# Minibinder swaps against RuvA

The target was the Holliday junction branch migration complex subunit RuvA, from Actinomycetota.

Target sequence: MIGRLRGVLVTRREERVCLDVGGVGYELAMTPRDLASLPGVGEEIVIHVHTHVREDEISLYGFAAEADRDLYRILLTANGVGPKLAMALLASLSAEEIIRAITGGDPDALTLAPGVGKRGAQKIVLELAPKLAGQDVEIGGAGGLTPVRQALEGLGYSTAEINSVIGELDPDDPVEDQIKSALQSLGGR

Starting binder: DKKLKYFSMKFLFFSPNGKPLGPKTLRIYYEKKDFDEELKEKIVEMFHEMAREKAKELRKEYR

Predicted starting complex, target first:
Amino acid sequence: MIGRLRGVLVTRREERVCLDVGGVGYELAMTPRDLASLPGVGEEIVIHVHTHVREDEISLYGFAAEADRDLYRILLTANGVGPKLAMALLASLSAEEIIRAITGGDPDALTLAPGVGKRGAQKIVLELAPKLAGQDVEIGGAGGLTPVRQALEGLGYSTAEINSVIGELDPDDPVEDQIKSALQSLGGR
Amino acid sequence: DKKLKYFSMKFLFFSPNGKPLGPKTLRIYYEKKDFDEELKEKIVEMFHEMAREKAKELRKEYR
Repeated sequence: MIGRLRGVLVTRREERVCLDVGGVGYELAMTPRDLASLPGVGEEIVIHVHTHVREDEISLYGFAAEADRDLYRILLTANGVGPKLAMALLASLSAEEIIRAITGGDPDALTLAPGVGKRGAQKIVLELAPKLAGQDVEIGGAGGLTPVRQALEGLGYSTAEINSVIGELDPDDPVEDQIKSALQSLGGR
Repeated sequence: DKKLKYFSMKFLFFSPNGKPLGPKTLRIYYEKKDFDEELKEKIVEMFHEMAREKAKELRKEYR
């Protein structure tokens, strides 16, 4: 599968680009957020790629960050999540926000994406939380807030209380520091 | 009923100076009974190789 392309940016439209790779023009679907992050037309860039293959169609989806492409592939494993819905999630939320919503058990955050209702969001969290929780250490960056949430739950805080502070934490901080910061916030409430 | 199916993919092509050389549609035929994840990967790789070879061909003629 094609996973990555390096080439000259030829055109940029609302939801796609054309990348010239040695004379071959690849058309890639991309989110508006990623499109806004690209350098100007005529510059050489790298785009991370997911290839979607159906019986009679091959489509290319492009991502500015490899982590976003990898999350897109994970999202596709959930029942009812196709290429369009997974793109809508990444267009509406950052990869970090999606991971936090899933691992933190917060399906309402996912409903910001068009086409994701409450029931669909709950299914996504249910199906993907185990996958992302089991890989939080290996994925890095996103840190996973599961240890922090578990610690706060063990101390007797409600889901609503935990959700009120967990979004303000720096996931790159040590888990102990994240818990300390959350407790300070909860204590001042 | 059909033993042969095909994938088609449209590629754009560019001269060394970045001028458009027009789109071309490439096709790869396969037997339906062989369709699996391994064949999908092979077909995608074959399209990439065919597109690169086509770009070289078009660029030679453009000069």

All structures and binding outcomes here were computed, not measured.

## Mutant 1

L12->H + R52->L left predicted binding essentially unchanged. In the binder's first strand, H12 kept the backbone hydrogen bond to target G25, touched target C18 and added a hydrogen bond to target E27. Helix position 52 only grazed target V24 with either side chain. Gains may have been offset by the loosening of binder H48 and A55 from the target. The starting design remained the incumbent.

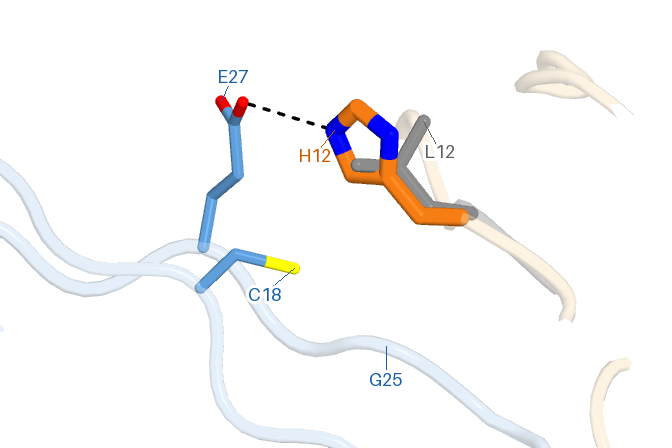
L12->H beside target C18, G25 and E27, with the old side chain gray, the new one orange and target residues blue. Dashes in these pictures mark polar contacts in a single prediction; a bond that most other predictions lack is treated as absent in the text.

## Mutant 2

Predicted binding was reduced by F11->Y + I43->G, and neither swap was kept. Strand residue Y11 lay against target V24 and Y26, as phenylalanine had, while helix position 43 lost its faint contact with target I58. The added hydroxyl might suit that largely nonpolar patch poorly, or glycine might destabilize the helix.

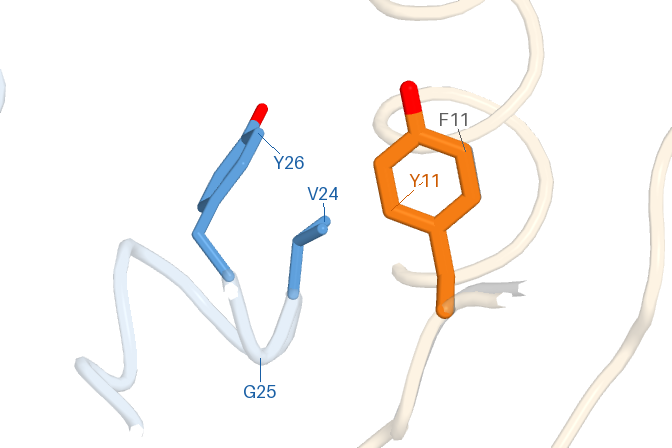
F11->Y with target V24, G25 and Y26.

## Mutant 3

F11->Y + F14->L also reduced predicted binding and was dropped. Y11 again kept its neighbors. In the loop after the first strand, F14 had covered target V10, C18, D20 and G25, whereas leucine reached only target D20 and G23, keeping the backbone hydrogen bond to the latter. Losing the broad ring plausibly hurt, though Y11 could share the blame.

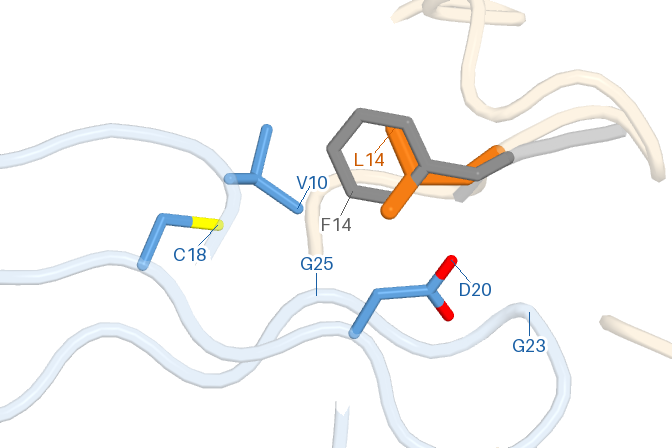
F14->L with target V10, C18, D20, G23 and G25.

## Mutant 4

With F13->L + I43->F, predicted binding was sharply reduced, so the incumbent stayed. Strand residue F13 had rested on target V24, and I43 had just brushed target I58. The mutant could not be placed reliably on the target, leaving no new contacts to interpret. Shrinking one hydrophobic side chain while enlarging another may have disturbed the binder's own packing.

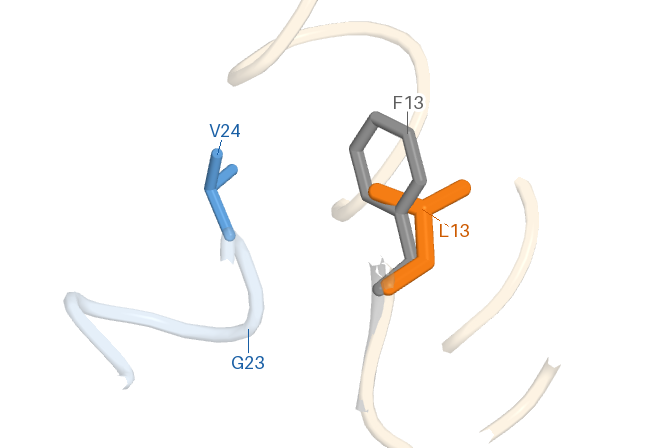
F13->L near target G23 and V24.

## Mutant 5

F7->L + M9->L greatly improved predicted binding and gave a new incumbent. Both sit in the first strand. F7 had touched target V53, R54, E55, D56 and I58, while L7 lay along target E55 through I58. Position 9 kept target I58 but let go of L60. Elsewhere, binder L12 gained target C18 and binder F35 gained target V53. Compact leucines may have let the binder seat better, but their separate contributions were unknown.

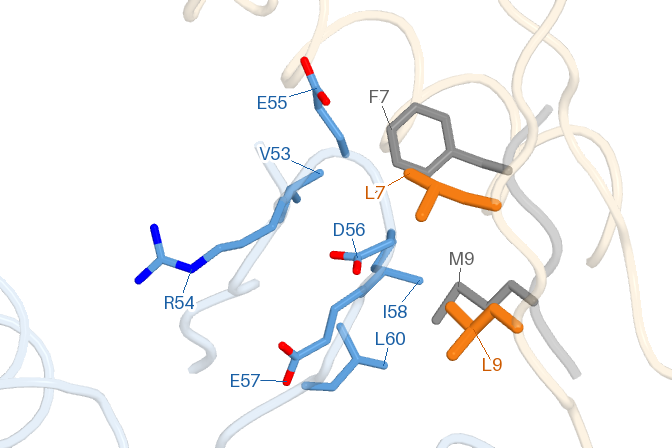
F7->L + M9->L with target V53 through I58 and L60.

## Mutant 6

Predicted binding was heavily reduced by F35->K + R59->S, and the pair was discarded. From a binder loop, F35 had covered target V53, R54 and E55. Lysine made no lasting contact there despite the nearby glutamate, suggesting that this surface favors a nonpolar ring over a complementary charge. Helix position 59 also lost its light touch on target G22 and G23, and binder L7, F11 and L12 each gave up a contact.

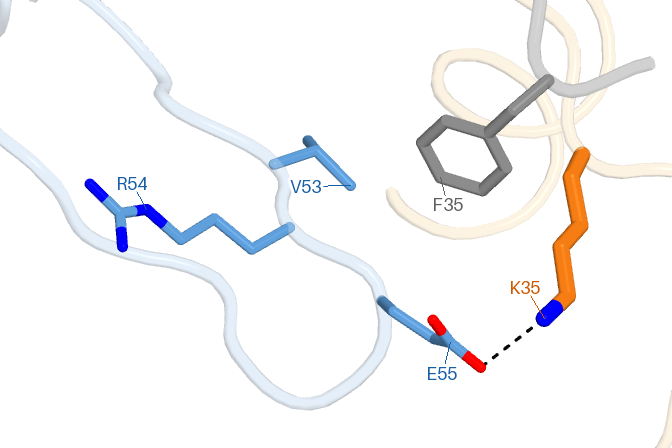
F35->K facing target V53, R54 and E55.

## Mutant 7

E49->Q + A55->L improved predicted binding, and this mutant became the incumbent. Both sit in the helix, where position 49 had no persistent target contact before or after. A55 had only skimmed target G22, G23 and V24, whereas leucine settled against the last two. Glycine leaves room for a larger neighbor, so better filling is a likely explanation, although Q49 was not tested separately. Binder K40 also gained a hydrogen bond to the backbone of target V53, and binder K5 reached target E55.

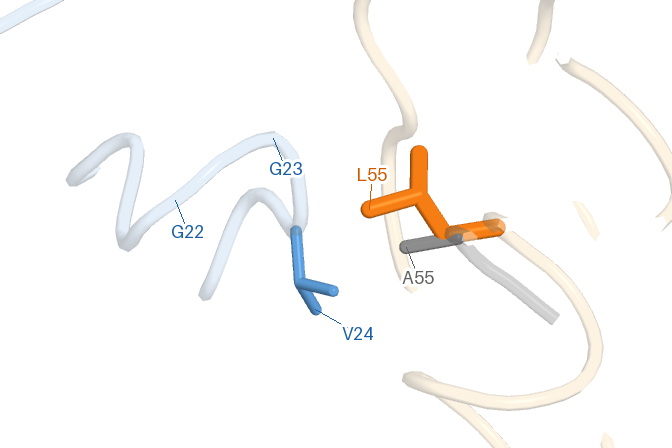
A55->L beside target G22, G23 and V24.

## Mutant 8

After L12->Y + Y62->N, predicted binding was about the same, and the incumbent stood. Y12 kept target C18 and the backbone bond to target G25, and extended to target E27. Meanwhile binder K10 lost its salt bridge to that glutamate, perhaps an even trade. Position 62, near the helix end, stayed clear of the target.

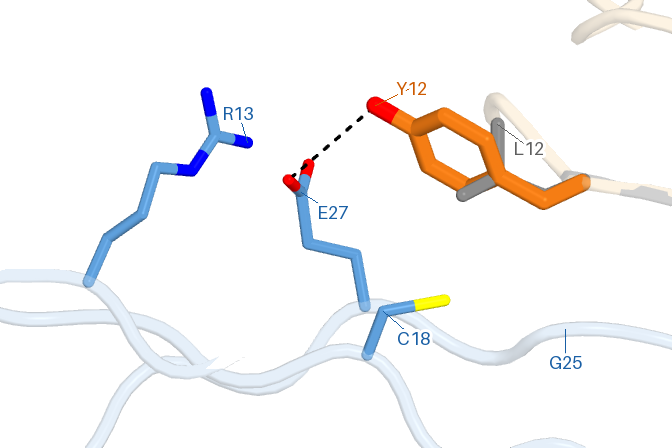
L12->Y with target R13, C18, G25 and E27.

## Mutant 9

L7->V + F14->Y reduced predicted binding and was not retained. V7 touched target D56 and E57, as the incumbent's leucine did. Y14 held the backbone bond to target G23 but lost target C18 and G25, so its hydroxyl may have displaced the ring. Binder K5, K32 and K40 also lost interactions around target V53 and E55, which could instead reflect the shorter valine.

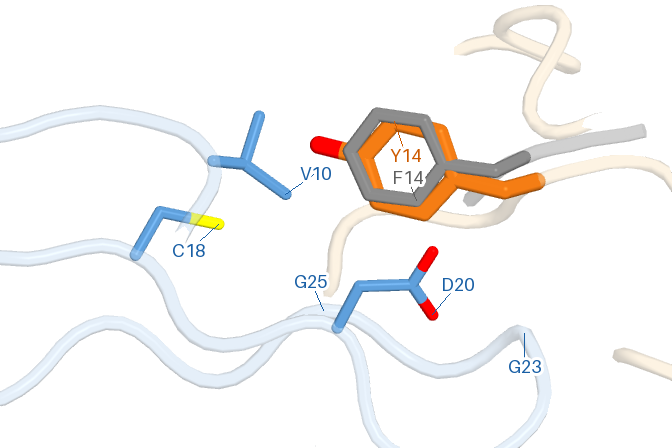
F14->Y with target V10, C18, D20, G23 and G25.

## Mutant 10

Predicted binding was effectively unchanged by L12->Y + E41->V, so neither was adopted. This time Y12 hydrogen-bonded to target E27, while binder K10 again lost its salt bridge. In the helix, V41 hardly reached target M1, which glutamate had lain against. That contact appeared dispensable in this combination.

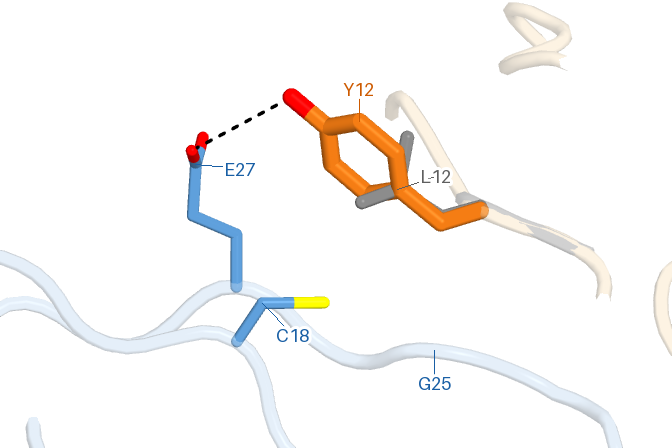
L12->Y beside target C18, G25 and E27.

## Mutant 11

L12->Y + I43->V made no real difference to predicted binding, and the incumbent was kept. Y12 once more added target E27 as the salt bridge from binder K10 disappeared. V43 brushed target V53, where isoleucine had made no consistent contact. Binder F14 slipped off target C18 and G25 without a net penalty, so those contacts alone may not explain mutant 9.

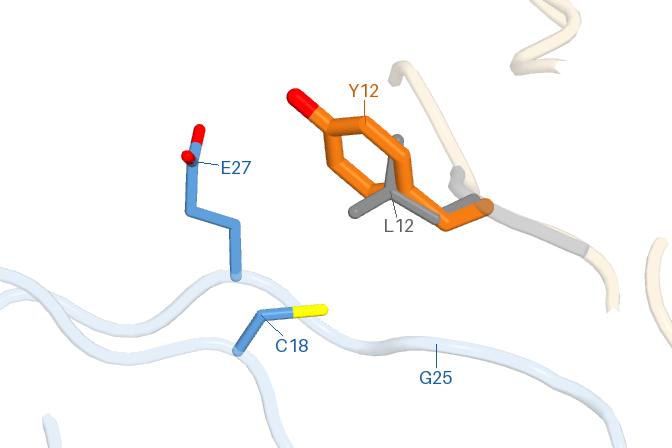
L12->Y against target C18, G25 and E27.

## Mutant 12

F11->W + K32->E was set aside, with predicted binding reduced. The larger W11 ring found only the same partners, target V24 and Y26. Binder loop residue K32 had lain against target E55, and the swap put two negative charges close together. Repulsion is a reasonable suspect, though tryptophan's bulk may also have mattered. Binder K5 and K10 lost contacts with target E55 and E27, respectively.

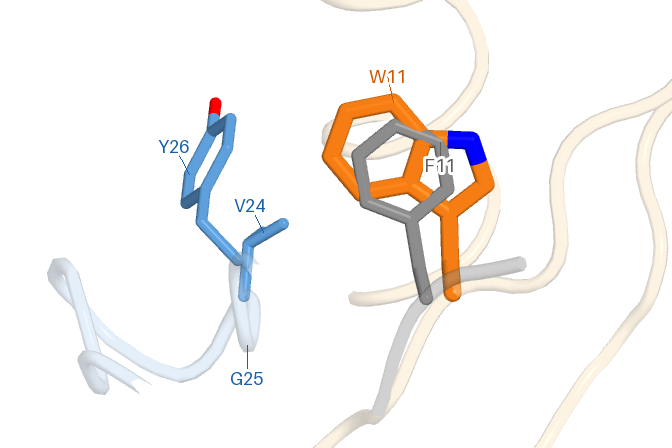
F11->W with target V24, G25 and Y26.

## Mutant 13

With K32->E + F35->E, predicted binding was reduced and the incumbent again stayed. Neither new glutamate held on to the target, so K32's contact with target E55 and F35's cover of target V53 through E55 were both gone. Binder K40 also lost its hydrogen bond. An acidic binder loop probably matches poorly with a target turn carrying E55 and D56.

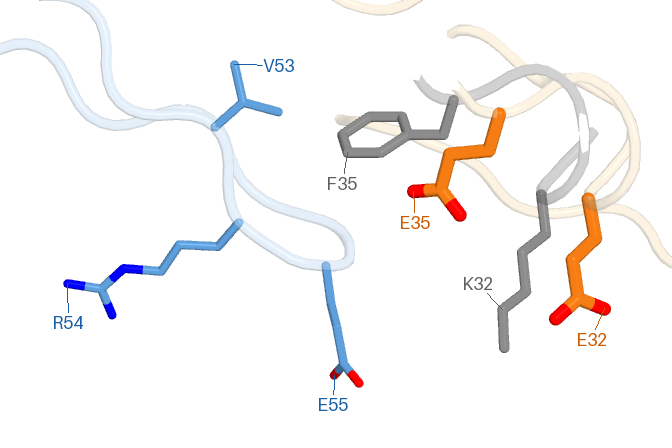
K32->E + F35->E facing target V53, R54 and E55.

## Mutant 14

S8->F + F47->K reduced predicted binding severely and was rejected. Strand residue S8 had been at the fringe of target I58, while helix residue F47 had pressed against it. No dependable bound arrangement emerged for the mutant. A charge replacing the ring at this hydrophobic contact could be costly, as could the added bulk at position 8.

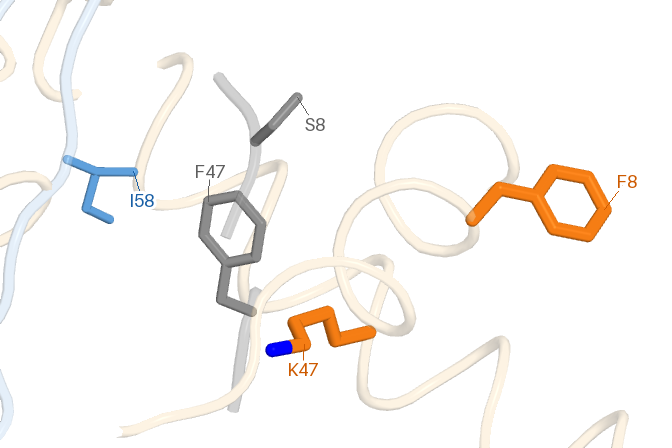
S8->F + F47->K near target I58, with the mutant laid onto the earlier design's pose.

## Mutant 15

Predicted binding was strongly reduced by L7->F + L55->A, which restored two starting residues and was not carried forward. F7 touched target R54 through I58, more than leucine had, so a wider footprint did not guarantee a better result. A55 kept target G23 but lost V24, and binder F11 lost target Y26. This supported the pair of leucines without showing which mattered more.

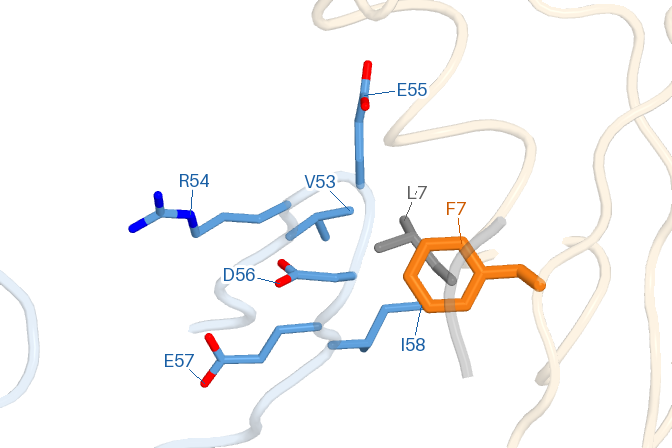
L7->F with target V53 through I58.

## Mutant 16

F35->I + L55->I reduced predicted binding, leaving the incumbent in place. I35 retained target E55 but no longer reached V53 or R54, and binder Y30, K32 and K40 lost interactions nearby. I55 kept target G23 and V24. Hydrophobicity alone seemed insufficient: isoleucine lacks the ring's reach at 35, and its branching near the backbone may suit the helix less well at 55.

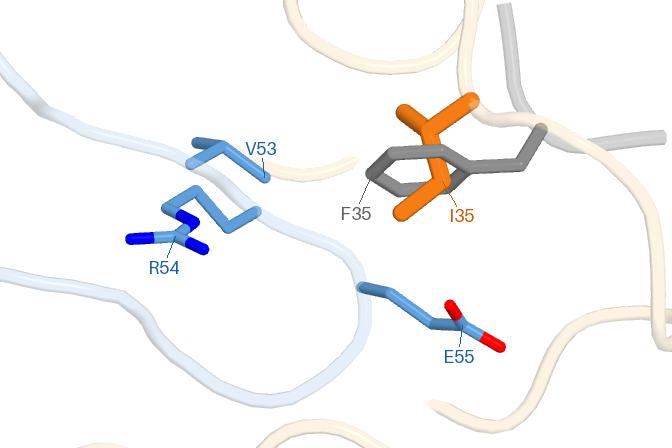
F35->I facing target V53, R54 and E55.

## What the predictions favor

The best design was mutant 7, carrying F7->L + M9->L + E49->Q + A55->L. Its predicted binding was greatly improved over the start, with a confidently modelled interface.

Final binder: DKKLKYLSLKFLFFSPNGKPLGPKTLRIYYEKKDFDEELKEKIVEMFHQMAREKLKELRKEYR

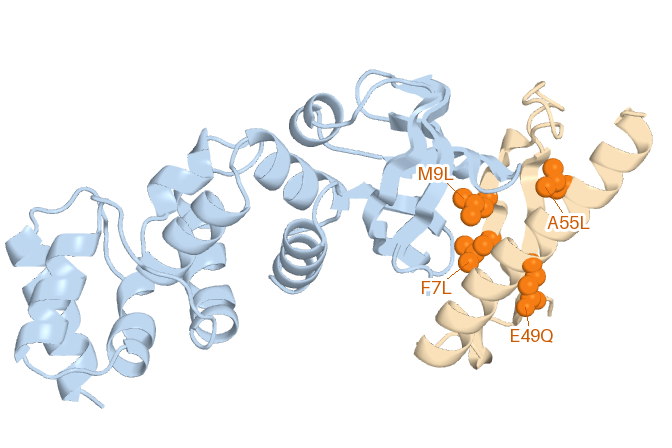
The final complex, with the target pale blue, the binder pale orange and side chains that differ from the start as orange spheres.

Along target G23 through E27, the predictions favored backbone hydrogen bonds from binder positions 12 and 14, with phenylalanines at 11, 13 and 14 and leucine at 55 supplying nonpolar cover. Binder H48 added a hydrogen bond to target Y26. Position 12 was permissive, accepting leucine, histidine or tyrosine.

Around target V53 through I58, they favored leucines at binder positions 7 and 9, phenylalanines at 35 and 47, and lysines at 5 and 32 beside the acidic turn. Since swaps always came in pairs, these single-position preferences remain inferences. The modelled results argue against acidic residues facing target E55, charges in place of F35 or F47, and smaller or more polar replacements for the phenylalanines at 11, 13 and 14.